The target was a DUF4102 domain-containing protein from Mesorhizobium sp.

Target sequence: MAHGESAVKITKRTVDAVKANGTDFYVFDSELIGFGIRVRSTGAMSYIVRYRAGSGRSAPVKRVTIAKVGKVTPDQARDVADITRVAEIRGGRLS

Starting nanobody, numbered sequentially along the chain: QVQLAETGGGLVQPGGARTLSCAASESLSNLLLMGWYRQAPGKPRELVAEITSDGGIKYGDSLKGRFTISRDNAANTVNLQMNNLAPEDTALYYCNALGLGRGRLTEYWGQGTQVTVSS

Predicted complex (target, then binder):
């Protein structure tokens, strides 16, 4: 029997479907590793990017807030997240 | 890992009614939304109806009023009541869900159940 599942990217459909449930949680994207939405217990939602700060599997994981959901589209947030992650990983960003 | 199983398809006369049911292998509370899509031969798959975990409902543009989606948390199913069926409703009807499988946004599809409306 053919059943299907696939990791999918965050879209407007996703944003509209996500509801607060009294806890903090994350919804992660399939197109850009580390990109997602942080959902606060209050219902506040922000796009974030998560990455390892440094080389190797022991490097600490960092999270950077990109924008509040609603201020930009998911695609716009993803583009900013990609640029942000690259700059942070390389350690060459201007302080 | 979510598996979706559709039931309720078959042959129906024009003007008739039919209820489709979709059983999920996990609690509906673990899914962001569930719903139904359909695909007629040679046409793209289109939204029929979807319902979010908090009960919000969206219908496809031409289907509101004839179709009703509901969910039964105790039975762990999402149901589509279809009324006043017409030949243009002939399609393969798929159950669909969005969830957070293995920490990532994941879309799930059932195998589909055929509804055929013919005189």

All structures and effects on binding described here are computed estimates, untested by experiment.

## Variant 1: G56T and R104Y

In the starting binder, the first reference, Gly56 in CDR2 had no steady target contact, and Arg104 in CDR3 lay against the target's Ala7. With both replaced, predicted affinity decreased, and the variant was set aside. Thr56 made no lasting contact, while Tyr104 met target Phe28 and Asp29. Binder Leu33 lost its packing on target Arg13, a possible cost, although other contacts formed.

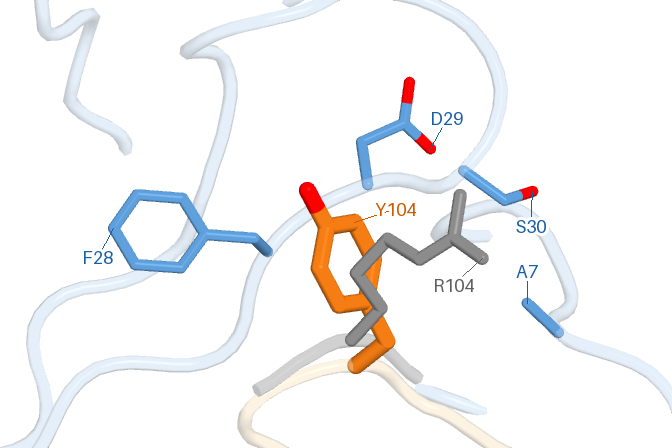
R104Y near target Ala7, Phe28, Asp29 and Ser30, with the old side chain gray, the new one orange and target residues blue. Dashes in these pictures mark polar contacts in a single prediction; the discussion ignores those that don't recur across predictions.

## Variant 2: R104Y and T106I

R104Y was next paired with a substitution at CDR3 Thr106, which touched target Glu5. This variant was superior by the score and became the reference. Tyr104 lay across target Phe28, Asp29 and Ser30, Ile106 reached Ala7 as well as Glu5, and binder Gly103 gained a backbone hydrogen bond to target Phe28. Isoleucine keeps threonine's strand-favoring branch and adds nonpolar surface, which may suit this strand of the target. The opposite outcomes of the two R104Y variants showed that the accompanying substitution mattered.

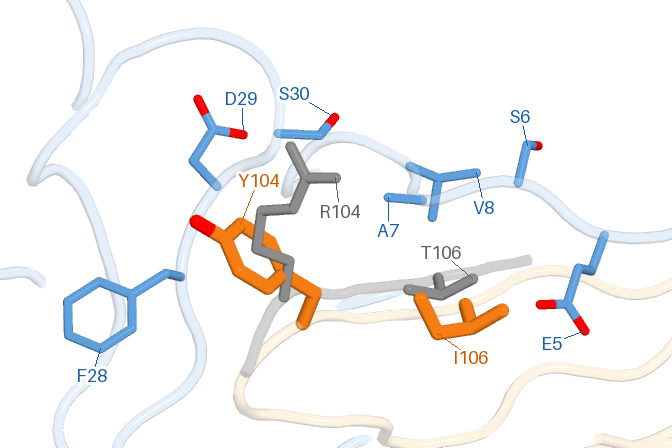
R104Y and T106I beside target Glu5 to Val8 and Phe28 to Ser30.

## Variant 3: T52L and G56T

Neither Thr52 nor Gly56 in CDR2 steadily touched the target in the reference. Predicted affinity increased, and both substitutions were carried forward. Leu52 reached target Ala17, while Thr56 again had no stable partner. Nearby, binder Asp54 regained contact with target Lys19, and binder Lys58 formed a salt bridge with target Asp16. The longer leucine plausibly helped seat CDR2 on the target's helix, though its effect was not isolated.

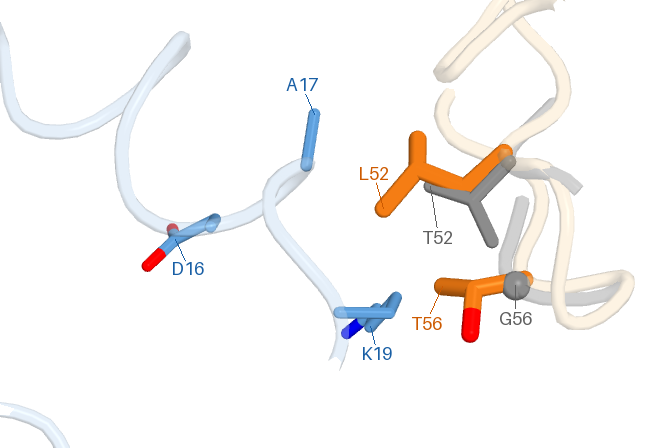
T52L and G56T with target Asp16, Ala17 and Lys19.

## Variant 4: G103Y and I106N

In CDR3, Gly103 bonded through its backbone to target Phe28, and Ile106 covered target Glu5 and Ala7. The variant was far inferior by the score and was dropped. Tyr103 kept the backbone bond and added packing on Phe28. Asn106 hydrogen-bonded to Glu5 but left Ala7, and binder Asp54 lost its salt bridge to target Lys19. The new contacts apparently did not repay these losses.

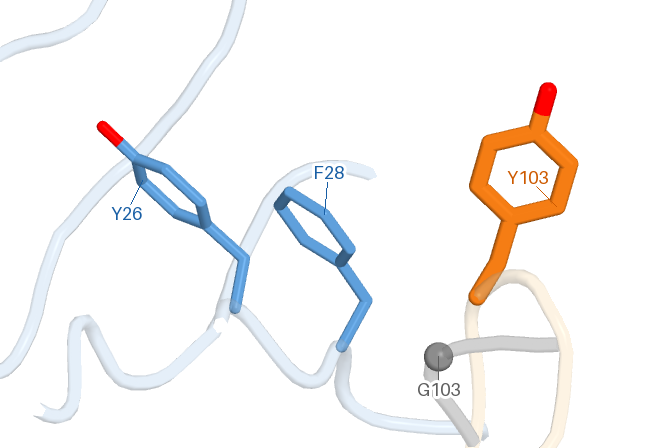
G103Y next to target Tyr26 and Phe28.

## Variant 5: L33E and I106Q

Leu33 in CDR1 rested on Arg13 and Ala17 of the target's helix, and Ile106 on target Glu5 and Ala7. Predicted affinity fell sharply, so the reference stood. The variant could not be placed reliably on the target, leaving its contacts unknown. Glutamate might seem a natural partner for arginine, but both substitutions put polar groups where nonpolar side chains had packed, which may have been costly.

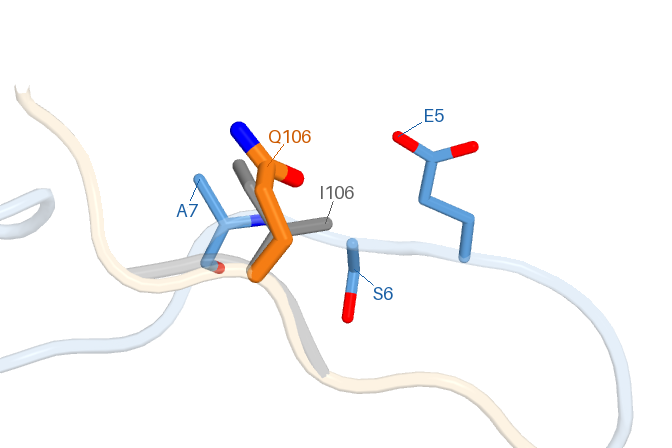
I106Q with target Glu5, Ser6 and Ala7.

## Variant 6: L33F and G103N

These substitutions replaced Leu33, on target Arg13 and Ala17, and Gly103, the backbone partner of target Phe28. The result was much inferior by the score and was not kept. Both new residues preserved those contacts, but binder Leu52 left target Ala17, and the bridge from binder Lys58 to target Asp16 disappeared. The bulkier Phe33 may have disturbed neighboring CDR2, although Asn103 could also have contributed.

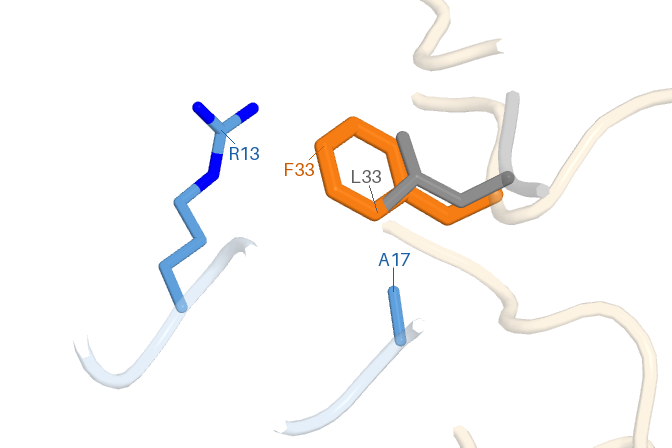
L33F beside target Arg13 and Ala17.

## Variant 7: L98V and G103R

In CDR3, Leu98 touched target Thr14, while Gly103 paired with the backbone of target Phe28. Predicted affinity decreased, and neither substitution was retained. The shorter Val98 only grazed target Arg13. Arg103 kept the backbone bond but brought its positive charge close to target Arg50. Reduced packing and charge repulsion were both plausible causes.

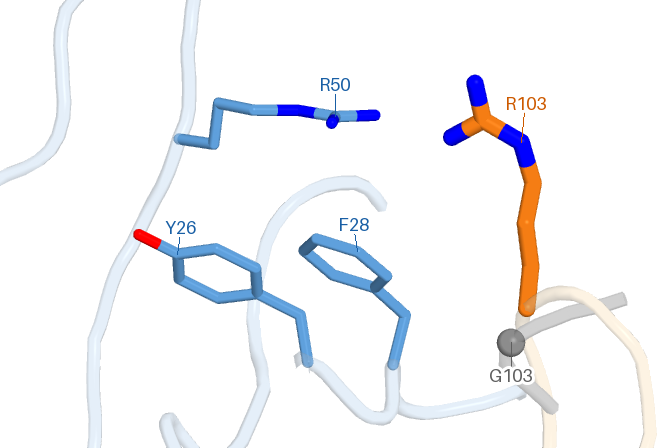
G103R with target Tyr26, Phe28 and Arg50.

## Variant 8: Y104F and E107L

Tyr104 lay on target Phe28 and Asp29. Glu107, also in CDR3, made a backbone hydrogen bond to target Ser6, packing contact with Val8 and a salt bridge with Arg13. A large decrease in predicted affinity ruled this variant out. Phe104 kept tyrosine's contacts, and Leu107 kept all but the salt bridge. Binder Asn96 also lost its hydrogen bond to Arg13, and binder Lys58 its bridge to target Asp16. Depriving Arg13 of two polar partners seemed the likeliest cause.

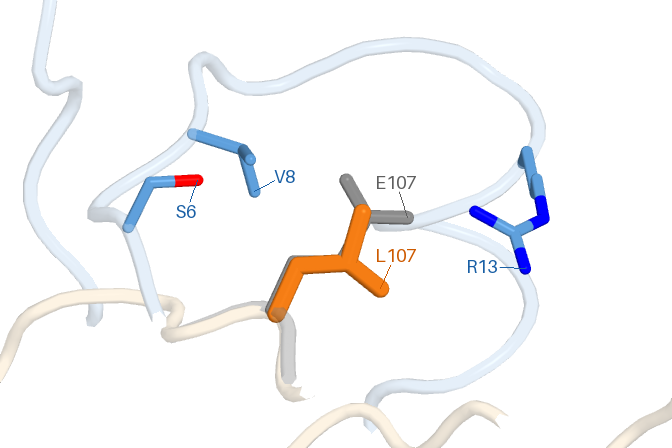
E107L near target Ser6, Val8 and Arg13.

## Variant 9: D54W and E107Q

Both original residues formed salt bridges, CDR2 Asp54 with target Lys19 and CDR3 Glu107 with target Arg13. The variant was inferior by the score, leaving the reference in place. Trp54 still packed against Lys19, and Gln107 hydrogen-bonded to Arg13, but neither offered a negative charge. The Lys58 bridge to target Asp16 was also lost. Glutamine's hydrogen bond may explain why the decline was smaller than with Leu107, though the accompanying substitutions differed.

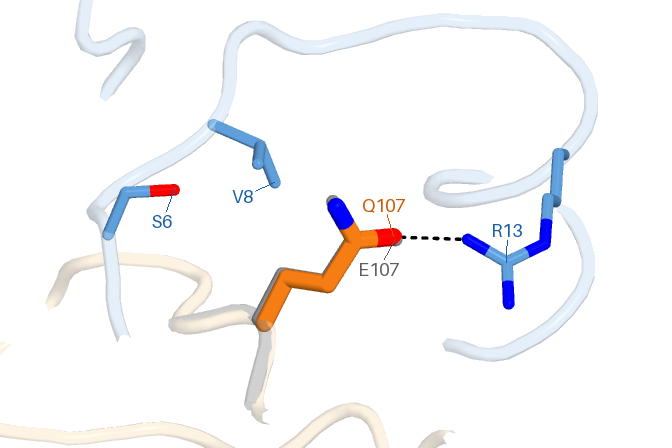
E107Q near target Ser6, Val8 and Arg13.

## Variant 10: S53E and G103S

Ser53 in CDR2 just brushed target Lys19, and Gly103 bonded to the backbone of target Phe28. Predicted affinity went down, and the pair was discarded. Glu53 formed no salt bridge with Lys19, while Ser103 preserved the backbone bond. These nearly unchanged contacts did not explain the decrease.

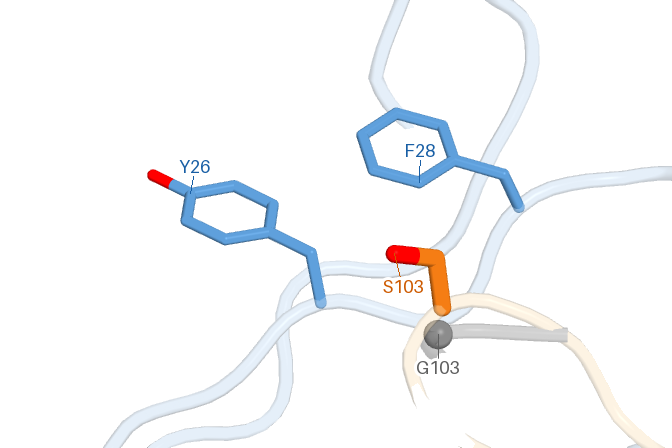
G103S next to target Tyr26 and Phe28.

## Variant 11: E50G and Y104Q

Binder Glu50 in CDR2 formed another salt bridge with target Arg13, and Tyr104 covered target Phe28 and Asp29. This variant proved far inferior by the score and was abandoned. Modeling gave no dependable complex. Removing an acidic partner of Arg13 was a likely liability, but the loss of the aromatic ring could not be assessed separately.

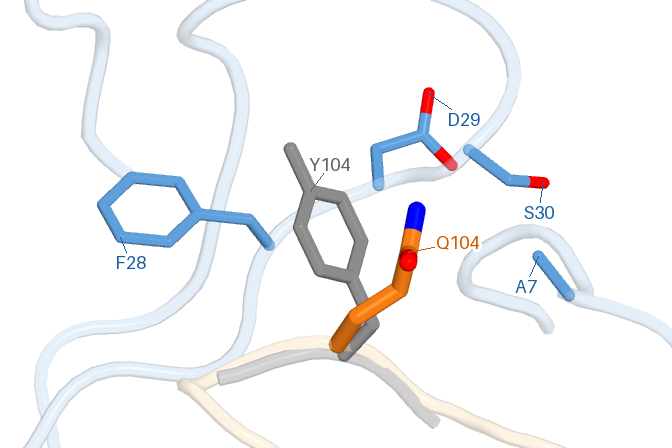
Y104Q with target Ala7, Phe28, Asp29 and Ser30.

## Variant 12: L100W and E107W

Leu100 in CDR3 sat against Phe25 and Val27 on a target strand, and Glu107 engaged target Ser6, Val8 and Arg13. Predicted affinity dropped steeply, and the reference was retained. No trustworthy binding arrangement emerged. The large rings may have crowded the interface, and Trp107, like the other replacements there, removed a charge that complemented Arg13.

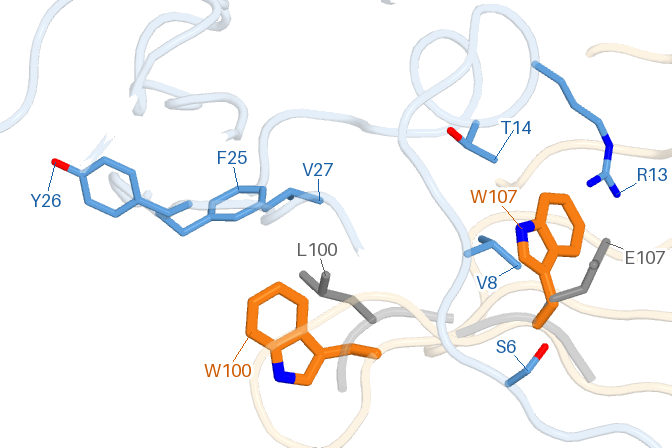
L100W and E107W overlaid on the reference's pose, with target Ser6, Val8, Arg13, Thr14 and Phe25 to Val27.

## Variant 13: L105W and I106W

Leu105 in CDR3 bonded to the backbone of target Val8 and packed against Ile10 and Val27, while binder Ile106 touched target Glu5 and Ala7. Predicted affinity was essentially unchanged, so the reference stayed. Trp105 additionally reached target Thr14, Val18 and Ile37 and hydrogen-bonded to the Thr14 backbone; Trp106 added target Ser6. However, binder Leu33 left target Ala17, and binder Tyr37 lost a hydrogen bond to target Arg13. There appeared to be room for bulk here, with gains perhaps offset along the helix.

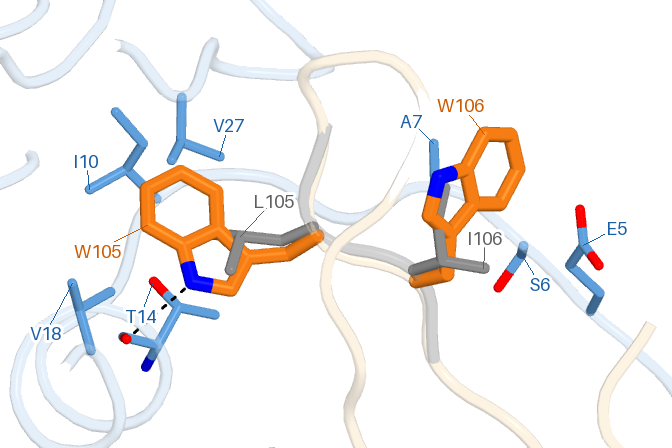
L105W and I106W among target Glu5 to Ala7, Ile10, Thr14, Val18 and Val27.

## Variant 14: G99K and L105I

Gly99 in CDR3 had no persistent target contact, whereas Leu105 touched target Ile10 and Val27 and bonded to the Val8 backbone. Superior by the score, this variant became the new reference. Lys99 found no steady partner. Ile105 kept the backbone bond and packed on target Val8, Thr14 and Val27. Binder Tyr37 and Leu98 gained packing on target Arg13, as did binder Leu52 on target Asp16. Isoleucine's branching may have improved the fit, though an indirect effect of Lys99 remained possible.

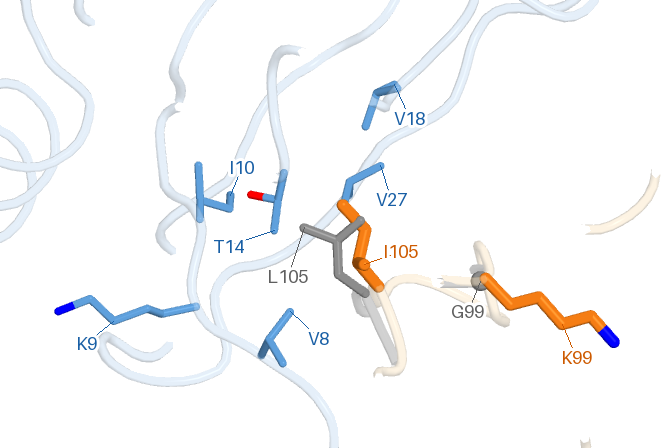
G99K and L105I with target Val8 to Ile10, Thr14, Val18 and Val27.

## Variant 15: G103M and I105V

Gly103 supplied its backbone bond to target Phe28, and Ile105 contacted target Val8, Thr14 and Val27. The variant was about level with the reference by the score and was not adopted. Met103 kept the bond and added packing on Phe28, while the smaller Val105 no longer reached Val27. These effects may have canceled, and the result suggested that glycine was not indispensable at position 103.

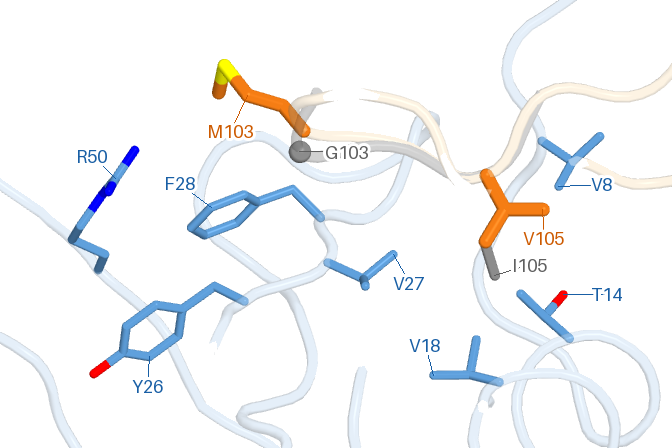
G103M and I105V with target Val8, Thr14, Val18, Tyr26 to Phe28 and Arg50.

## Variant 16: M34I and Y104R

Met34 in CDR1 made no steady target contact, and Tyr104 now lay on target Ala7, Phe28 and Asp29. Predicted affinity hardly moved, and the reference was kept. Ile34 likewise stayed clear of the target, while the restored Arg104 only skimmed Ala7 and Val27 to Ser30. Unless Ile34 compensated, tyrosine's closer packing contributed little in this background.

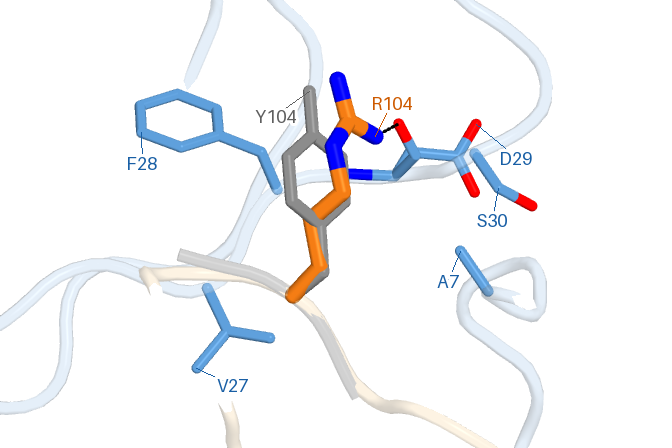
Y104R with target Ala7 and Val27 to Ser30.

## Variant 17: L33W and I106K

Leu33 packed against target Arg13, and Ile106 against target Glu5 and Ala7. Predicted affinity decreased greatly, and the variant was rejected. Its position on the target was too uncertain for contacts to be assigned. Tryptophan may have crowded the helix, and lysine may have suited the strand poorly despite the nearby Glu5.

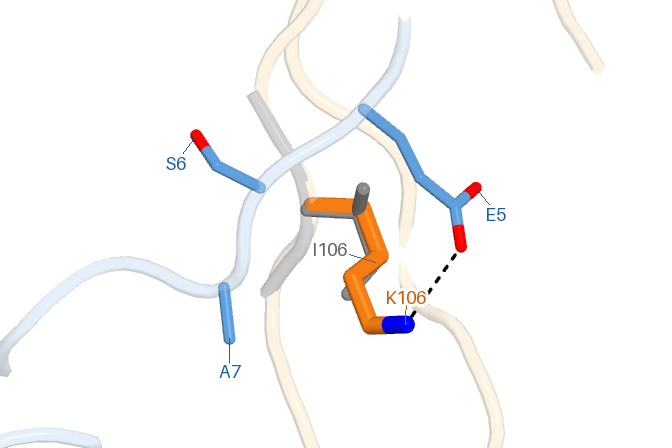
I106K with target Glu5, Ser6 and Ala7.

## What the predictions favor

The best design overall was variant 14, carrying T52L, G56T, G99K, R104Y, L105I and T106I. It was far superior to the starting nanobody by the score, and its interface was modeled with confidence.

Final sequence: QVQLAETGGGLVQPGGARTLSCAASESLSNLLLMGWYRQAPGKPRELVAEILSDGTIKYGDSLKGRFTISRDNAANTVNLQMNNLAPEDTALYYCNALKLGRGYIIEYWGQGTQVTVSS

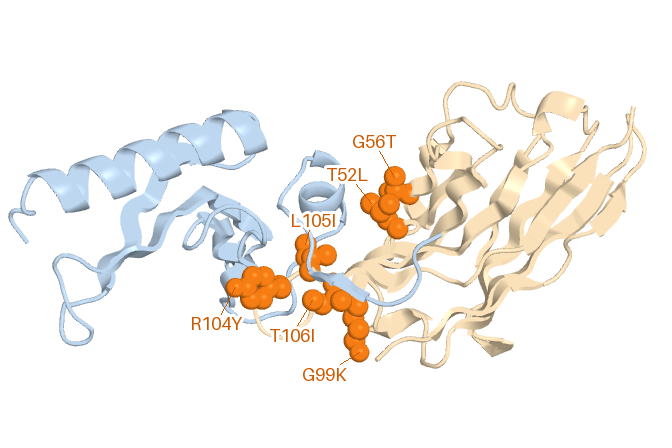
The final complex, with the target pale blue, the binder pale orange and side chains differing from the start as orange spheres.

The predictions favored surrounding target Arg13 with acidic side chains at binder positions 50 and 107, hydrogen-bonding partners at Tyr37 and Asn96, and leucines at 33 and 98. Nearby, binder Leu52 covered target Asp16 and Ala17, while binder Asp54 and Lys58 complemented target Lys19 and Asp16, respectively.

Binder residues 103, 105, 107 and 109 made backbone hydrogen bonds to target Phe28, Val8, Ser6 and Gly4. Along this stretch, the models favored nonpolar side chains at 105 and 106, with isoleucine at both in the best design, and binder Leu100 covered target Phe25 and Val27. Position 104 appeared to accept tyrosine or arginine, and extra bulk at 105 and 106 brought no predicted gain.

The changes to avoid, by these predictions, were removing the acids facing Arg13, placing aromatic or acidic residues at 33, putting asparagine, glutamine or lysine at 106, and bringing positive charge at 103 near target Arg50. Because every substitution was tested in a pair, these preferences remain inferences, strongest where several variants agreed.